# Editing a nanobody against an S4 domain protein

The target was an RNA-binding S4 domain-containing protein from Alphaproteobacteria.

Target sequence: MRLDKWLWHARFFKTRSLATRYIEKSRCRIDGRVVDKAHATVAPGMVLTFALGPKVRVVRVVALGERRGPAPEARSLYEEIEPR

Starting nanobody, numbered sequentially along the chain: QVQLVESGGGLVQAGGSLRLACIASGRTSSLEAMAWFRQAPGKEREFVAAILLSYGVTYYGESVKGRFTISRDNAKNTVYLQMNRLKPEDTAVYFCAADRNFLANLHDESSYDFWGQGTQVTVSS

Modelled complex:
Amino acid sequence: MRLDKWLWHARFFKTRSLATRYIEKSRCRIDGRVVDKAHATVAPGMVLTFALGPKVRVVRVVALGERRGPAPEARSLYEEIEPR
Amino acid sequence: QVQLVESGGGLVQAGGSLRLACIASGRTSSLEAMAWFRQAPGKEREFVAAILLSYGVTYYGESVKGRFTISRDNAKNTVYLQMNRLKPEDTAVYFCAADRNFLANLHDESSYDFWGQGTQVTVSS
Repeated sequence: MRLDKWLWHARFFKTRSLATRYIEKSRCRIDGRVVDKAHATVAPGMVLTFALGPKVRVVRVVALGERRGPAPEARSLYEEIEPR
Repeated sequence: QVQLVESGGGLVQAGGSLRLACIASGRTSSLEAMAWFRQAPGKEREFVAAILLSYGVTYYGESVKGRFTISRDNAKNTVYLQMNRLKPEDTAVYFCAADRNFLANLHDESSYDFWGQGTQVTVSS
């Protein structure tokens, strides 16, 4: 699945266009590699690192989702990794 | 600013194990990641493993995945590389590296600002 679509499915961005612009202007990492293309491939098991406002998000992809569903469904698409 | 000191290198027979350590000192609180790279004679430096210091997330080069484990002890500012099922192809100088640059490419040696002197690992047949 495209990175911009997945970020939108998971509700990290309100619109797909916002996700696209973020990826192209800011660095995201997929499995430790920096990506700046909105069409970069996301798959279950991959670890994403990105900044949302002042907070760094580190998430493991659990599922791709068939749609951009309500917030509980979106939360099931990933596992948050917290600092420790 | 940040100094890295590796230890634990040596000679080991194929199939054996070795544990490397890298101790960071200085202004370590700003480090995002630490990593191991290796360089065999006549070859370019190759990514081995990296760890996000705050999160504990690990990344591995394809040639070592499943055999090597990177780990951290943040209280000691130390990162370890446990190397199991060693092969002659693992023979190289192993370098510790550290990165302050947020969201840098962890597989790329140019992303790391600080480097140790290196420690020799030799795997005999």

All structures and outcomes described here were computed, and none was measured experimentally.

## 1. Y59M and L106F

Applied to the starting binder, Y59M and L106F were predicted to be highly detrimental to binding. Binder Y59, in CDR2, had rested against target D31 and G32. Binder L106, in CDR3, had touched target R29 and G32, with a backbone-to-backbone hydrogen bond to the glycine. The variant could not be placed reliably, so neither edit could be singled out.

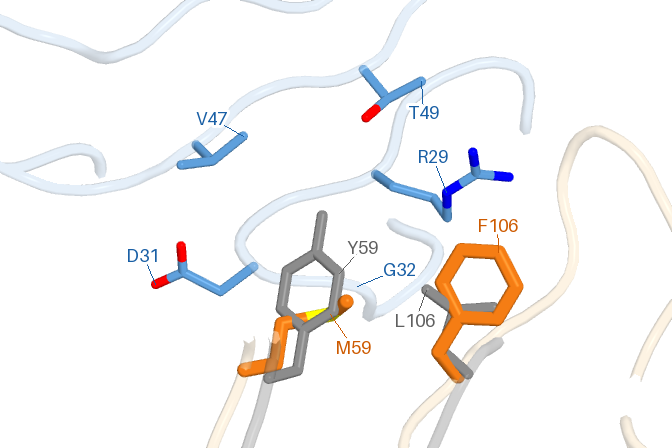
Y59M and L106F near target R29, D31 and G32, with old side chains gray, new ones orange and target residues blue. These views use one predicted model apiece and draw its polar contacts as dashes; a bond that most other predictions lack is treated as absent in the text.

## 2. A104W and L106K

The A104W, L106K variant was thought to be much less able to bind. Binder A104, in CDR3, had hydrogen-bonded through its backbone to target R29. No dependable complex emerged, but tryptophan may have crowded this close approach, and lysine may have been repelled by the same arginine.

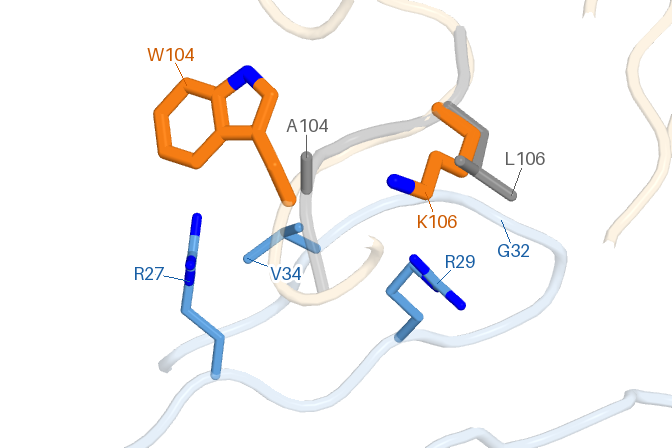
A104W and L106K overlaid on the parent pose, near target R27, R29 and G32.

## 3. E32Q, Y55D and L103W

With E32Q, Y55D and L103W, the binder was predicted to bind far more weakly than the parent sequence. Binder E32 (CDR1) had formed a salt bridge with target R29, Y55 (CDR2) had covered target V58, I81, E82 and P83, and L103 (CDR3) had touched target R29 and T49. The variant's placement was uncertain. Lost charge pairing, lost hydrophobic cover and added bulk were all plausible causes.

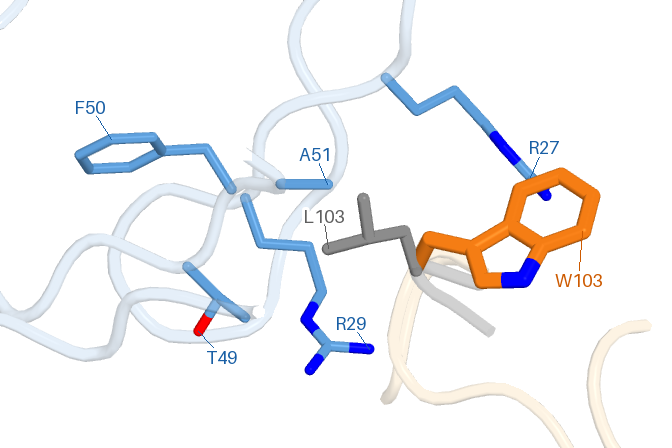
L103W overlaid on the parent pose, near target R27, R29 and T49.

## 4. Y59R and L106Y

Y59R with L106Y probably brought a large loss in predicted affinity. Both original side chains had lain against target G32, and the variant found no well-defined position. Arginine might have paired with target D31, but nothing supported that. Aromatic or charged replacements for binder L106 had now all fared badly, though always alongside another edit.

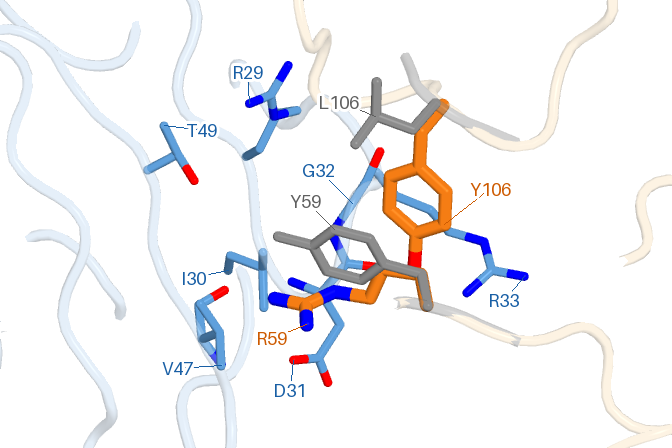
Y59R and L106Y overlaid on the parent pose, near target R29, D31 and G32.

## 5. F102P and N105D

The CDR3 edits F102P and N105D were predicted to be beneficial for binding. Binder P102 kept the phenylalanine's contact with target V56 and added a backbone hydrogen bond to target R29. Where binder N105 had touched only target V34, D105 also lay against R33 and hydrogen-bonded to the V34 backbone.

Proline may have steadied the loop, and aspartate plausibly suited the arginine-rich surroundings, although their effects were not separated. This variant became the parent sequence.

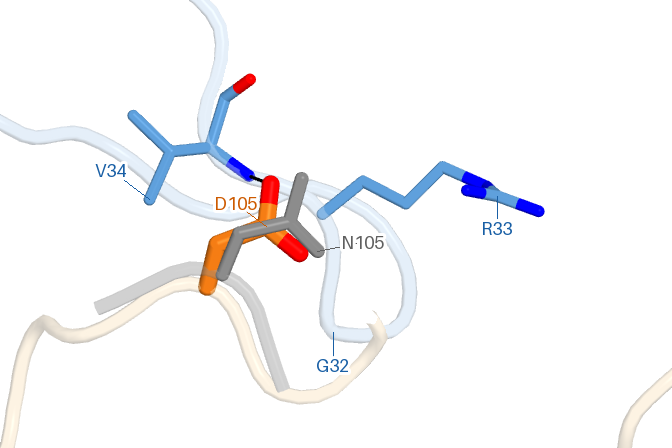
N105D beside target G32, R33 and V34.

## 6. A104E, D105Y and H107Y

The variant carrying A104E, D105Y and H107Y was expected to be far less able to bind. In the parent sequence, binder A104 had hydrogen-bonded to target R29, D105 to the target V34 backbone, and H107, also in CDR3, to target R33 and the D31 backbone. No reliable structure resulted. Enlarging these neighbors together may have disturbed the loop's fit, and the variant was set aside.

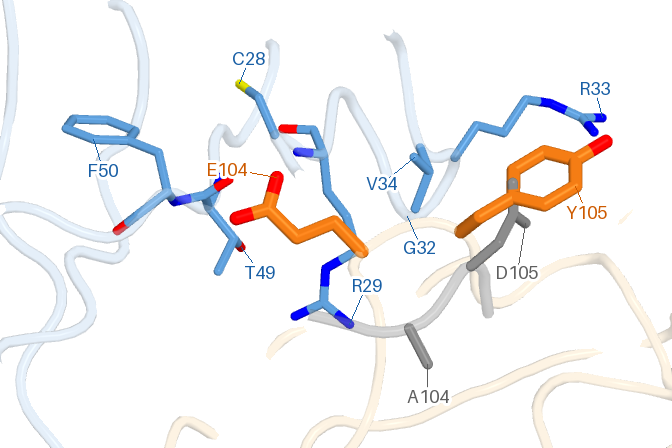
D105Y and A104E overlaid on the parent pose, near target R29, R33 and V34.

## 7. P102Y, D105S and H107Y

After P102Y, D105S and H107Y, modelled binding was much weaker than for the parent sequence. The edits removed the proline beside target V56, the aspartate beside R33 and V34, and the histidine beside G32 and R33. The complex was too uncertain to interpret, but giving up both recently adopted residues was a plausible cause.

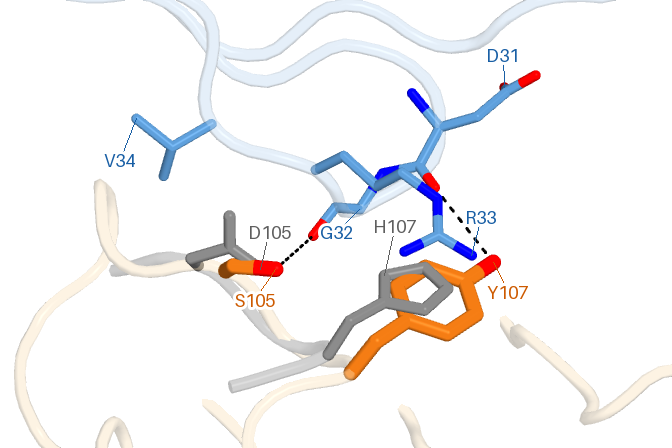
H107Y and D105S near target D31, G32, R33 and V34.

## 8. N101D and H107Y

N101D with H107Y probably gave a gain in predicted affinity. Binder N101, in CDR3, had made no persistent contact, whereas D101 formed a salt bridge with target R27. Binder Y107 still lay against target G32 and R33, but lacked the histidine's hydrogen bonds.

The new charge pair was the likelier source of the gain, though it was never tested alone. Y107 was evidently tolerable here, which cast suspicion on its companion edits in variants 6 and 7. Both edits were carried forward.

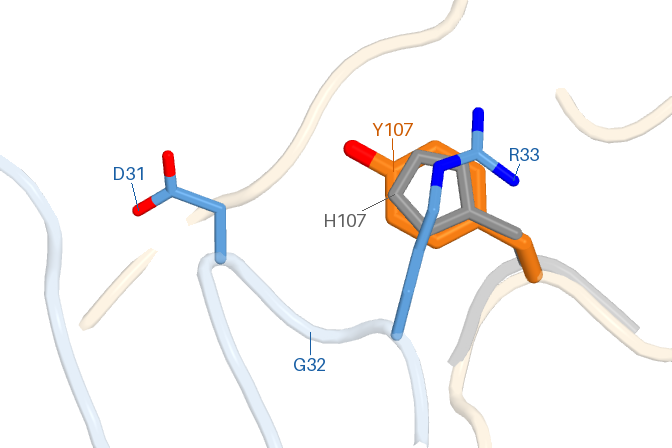
H107Y beside target D31, G32 and R33.

## 9. Y55I and D105I

Applied to the new parent sequence, Y55I and D105I were predicted to harm binding severely. The variant had no convincing bound arrangement. Isoleucine probably could not span target V58 and I81 through P83 as the ring of binder Y55 had. At binder position 105, it could not reproduce the aspartate's side-chain hydrogen bonding beside target V34.

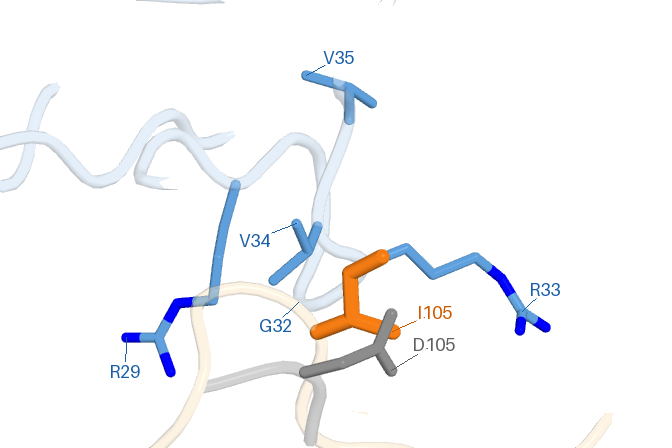
D105I overlaid on the parent pose, near target R33 and V34.

## 10. P102H and L103F

P102H and L103F were thought to leave the binder much less able to bind. Binder P102 had contacted target R29 and V56, while L103 by now nestled against target R27, T49 and F50. The variant's position was unresolved. Adjacent aromatic rings may have been too bulky, or the loop may have needed proline's restraint.

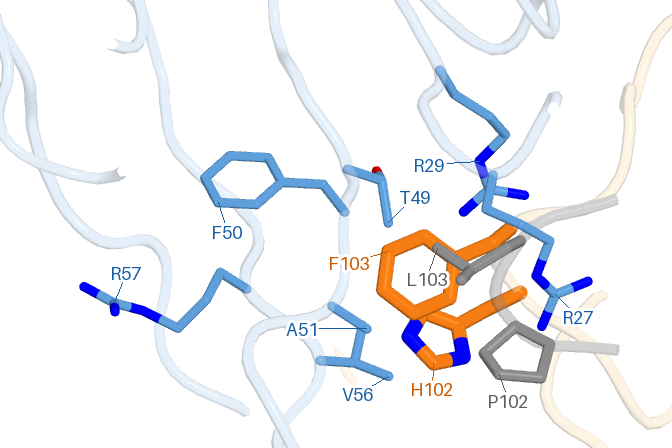
L103F and P102H overlaid on the parent pose, near target R27, T49, F50 and V56.

## 11. L52E and V57T

With the CDR2 edits L52E and V57T, the binder was computed to bind far more weakly than the parent sequence. Binder L52 had only grazed target R29, and E52 formed a salt bridge with it. However, binder T57 hardly reached target V47 and I81, against which valine had rested, and the bridge from binder D101 to target R27 disappeared. A new charge pair apparently could not offset these losses, and threonine's hydroxyl probably suited the hydrophobic patch poorly.

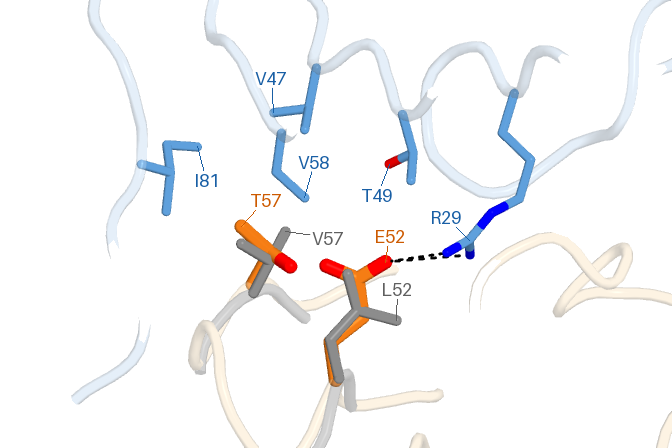
V57T and L52E near target R29, V47 and I81.

## 12. Y59H and D105E

The likely result of Y59H and D105E was a large drop in predicted affinity. The binder adopted a different pose, in which H59 made no lasting contact in place of the tyrosine's with target D31 and G32. Binder E105 left target R33 and V34, forming salt bridges with target R57 and R75 and a hydrogen bond to Y78, close to the like-charged E80. Even chemically modest edits could thus accompany a shift in binding mode.

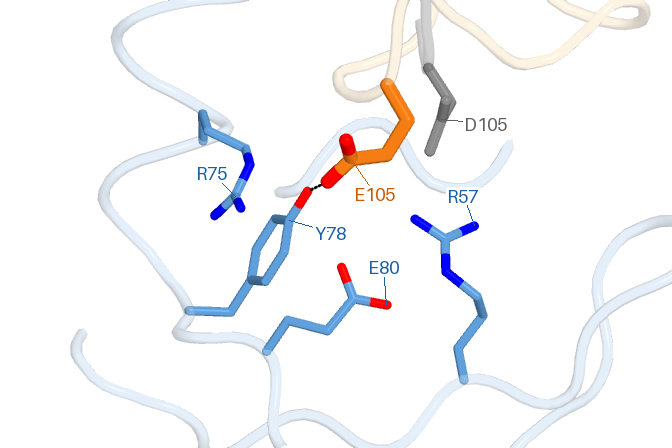
D105E near target R57, R75, Y78 and E80, with the parent binder overlaid on the new pose.

## 13. S54K, Y59F and D99G

Together, S54K, Y59F and D99G were predicted to benefit binding. Binder F59 kept the contacts with target D31 and G32 and added V47, perhaps because a ring without a hydroxyl suited the valine better. Binder K54, in CDR2, retained serine's backbone-to-backbone hydrogen bond with target R84. Binder position 99, in CDR3, made no regular contact before or after, so the contacts revealed no role for it. Credit could not be divided, and all three edits entered the parent sequence.

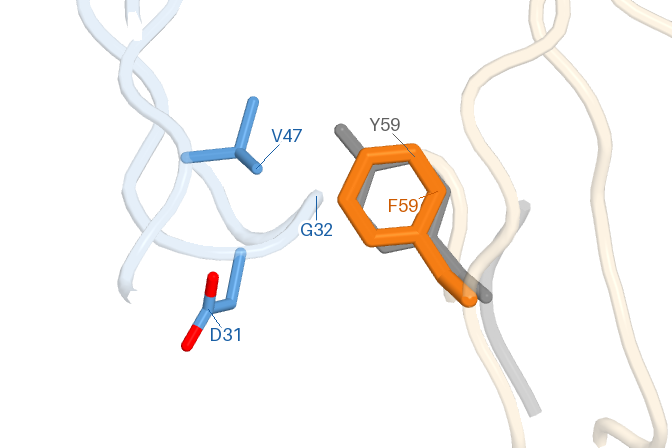
Y59F beside target D31, G32 and V47.

## 14. Y55K and F59Y

The Y55K, F59Y variant was expected to be much less able to bind. Binder K55 still touched target V58, I81 and P83 and hydrogen-bonded to the I81 backbone, but lost E82. Binder Y59 gave up target V47, and binder K54 lost its bond to target R84. Because Y59 had served in earlier parent sequences, replacing the broad ring at 55 was probably the larger problem.

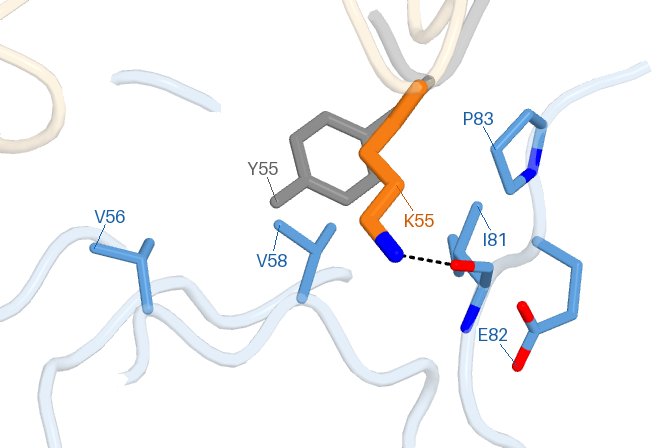
Y55K near target V58, I81, E82 and P83.

## 15. L103I, A104E and Y107W

With L103I, A104E and Y107W, predicted binding fell far below that of the parent sequence. Binder I103 traded target R27, T49 and F50 for V56, which binder P102 no longer touched. Binder E104 lost the backbone hydrogen bond to target R29 and only brushed R29 and G32, despite its complementary charge. Binder W107 stayed against target G32 and R33 and added a hydrogen bond to the D31 backbone. The damage therefore seemed to lie at 103 and 104.

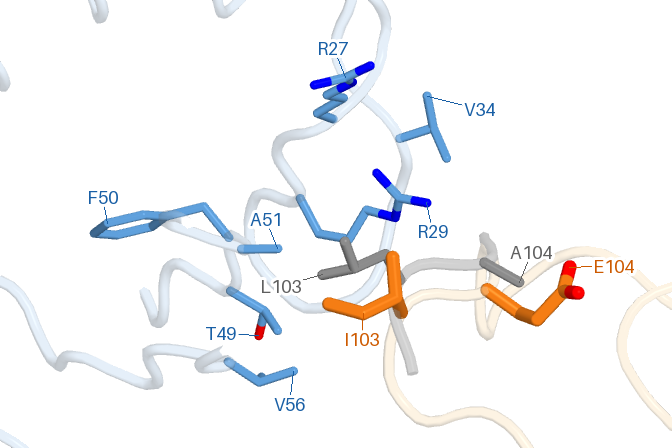
L103I and A104E near target R27, R29, T49, F50 and V56.

## 16. L103M and Y107G

L103M with Y107G probably meant a loss in predicted affinity. Binder M103 kept target T49 and F50, exchanged R27 for R29 and V56, and made a backbone hydrogen bond to R29. Binder D105 gained a salt bridge with target R33, while P102 lost target V56. Binder G107, lacking a side chain, scarcely met target G32 and R33, and that lost cover may have outweighed the new bonds. The parent sequence was retained.

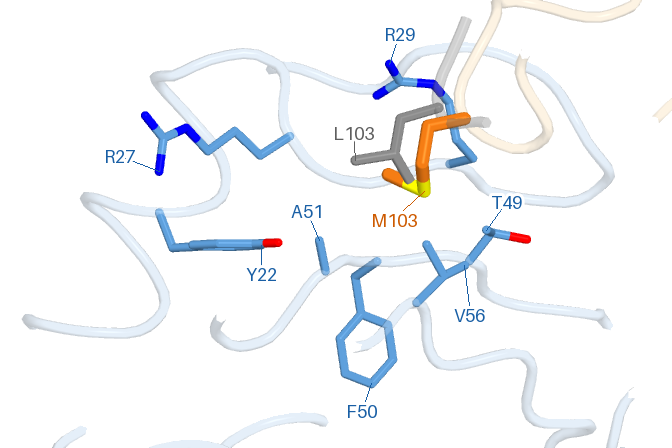
L103M near target R27, R29, T49, F50 and V56.

## The resulting design

The best design was variant 13, which carried S54K, Y59F, D99G, N101D, F102P, N105D and H107Y. It was predicted to bind far better than the starting nanobody, with a confidently modelled interface.

Final sequence: QVQLVESGGGLVQAGGSLRLACIASGRTSSLEAMAWFRQAPGKEREFVAAILLKYGVTFYGESVKGRFTISRDNAKNTVYLQMNRLKPEDTAVYFCAAGRDPLADLYDESSYDFWGQGTQVTVSS

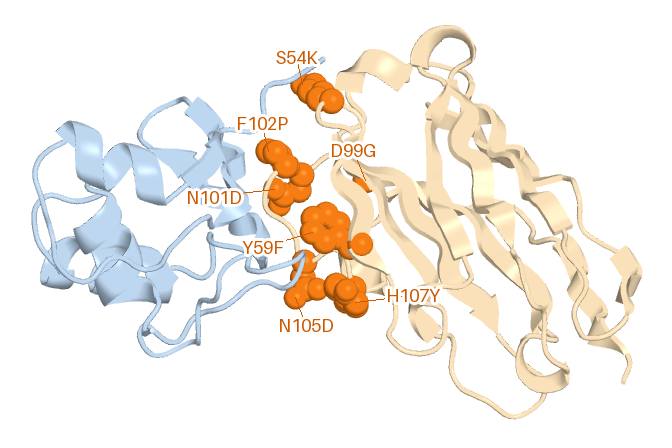
The final complex, with the target pale blue, the binder pale orange and side chains that differ from the start shown as orange spheres.

## What the predictions favored

Against the largely hydrophobic patch of target V47, V58, I81 and P83, the predictions favored nonpolar cover from CDR2: tyrosine at binder position 55, valine at 57 and phenylalanine at 59. Binder position 54 held target R84 through its backbone, with either serine or lysine.

Along target R27 to V34, they favored a closely fitted CDR3. Aspartates at binder positions 101 and 105 met target R27 and the R33–V34 segment, while proline at 102 and alanine at 104 offered backbone hydrogen bonds to R29. Leucine suited both 103, against target T49 and F50, and 106, against R29 and G32. A ring at 107 covered target G32 and R33.

The predictions argued against losing the ring at binder position 55, adding polarity at 57, enlarging 104, replacing P102 or D105, and putting aromatics at 103 or 106. Extra salt bridges did not rescue variants that lost existing contacts. Since every variant combined edits, these preferences were firmer for the combinations than for any single residue.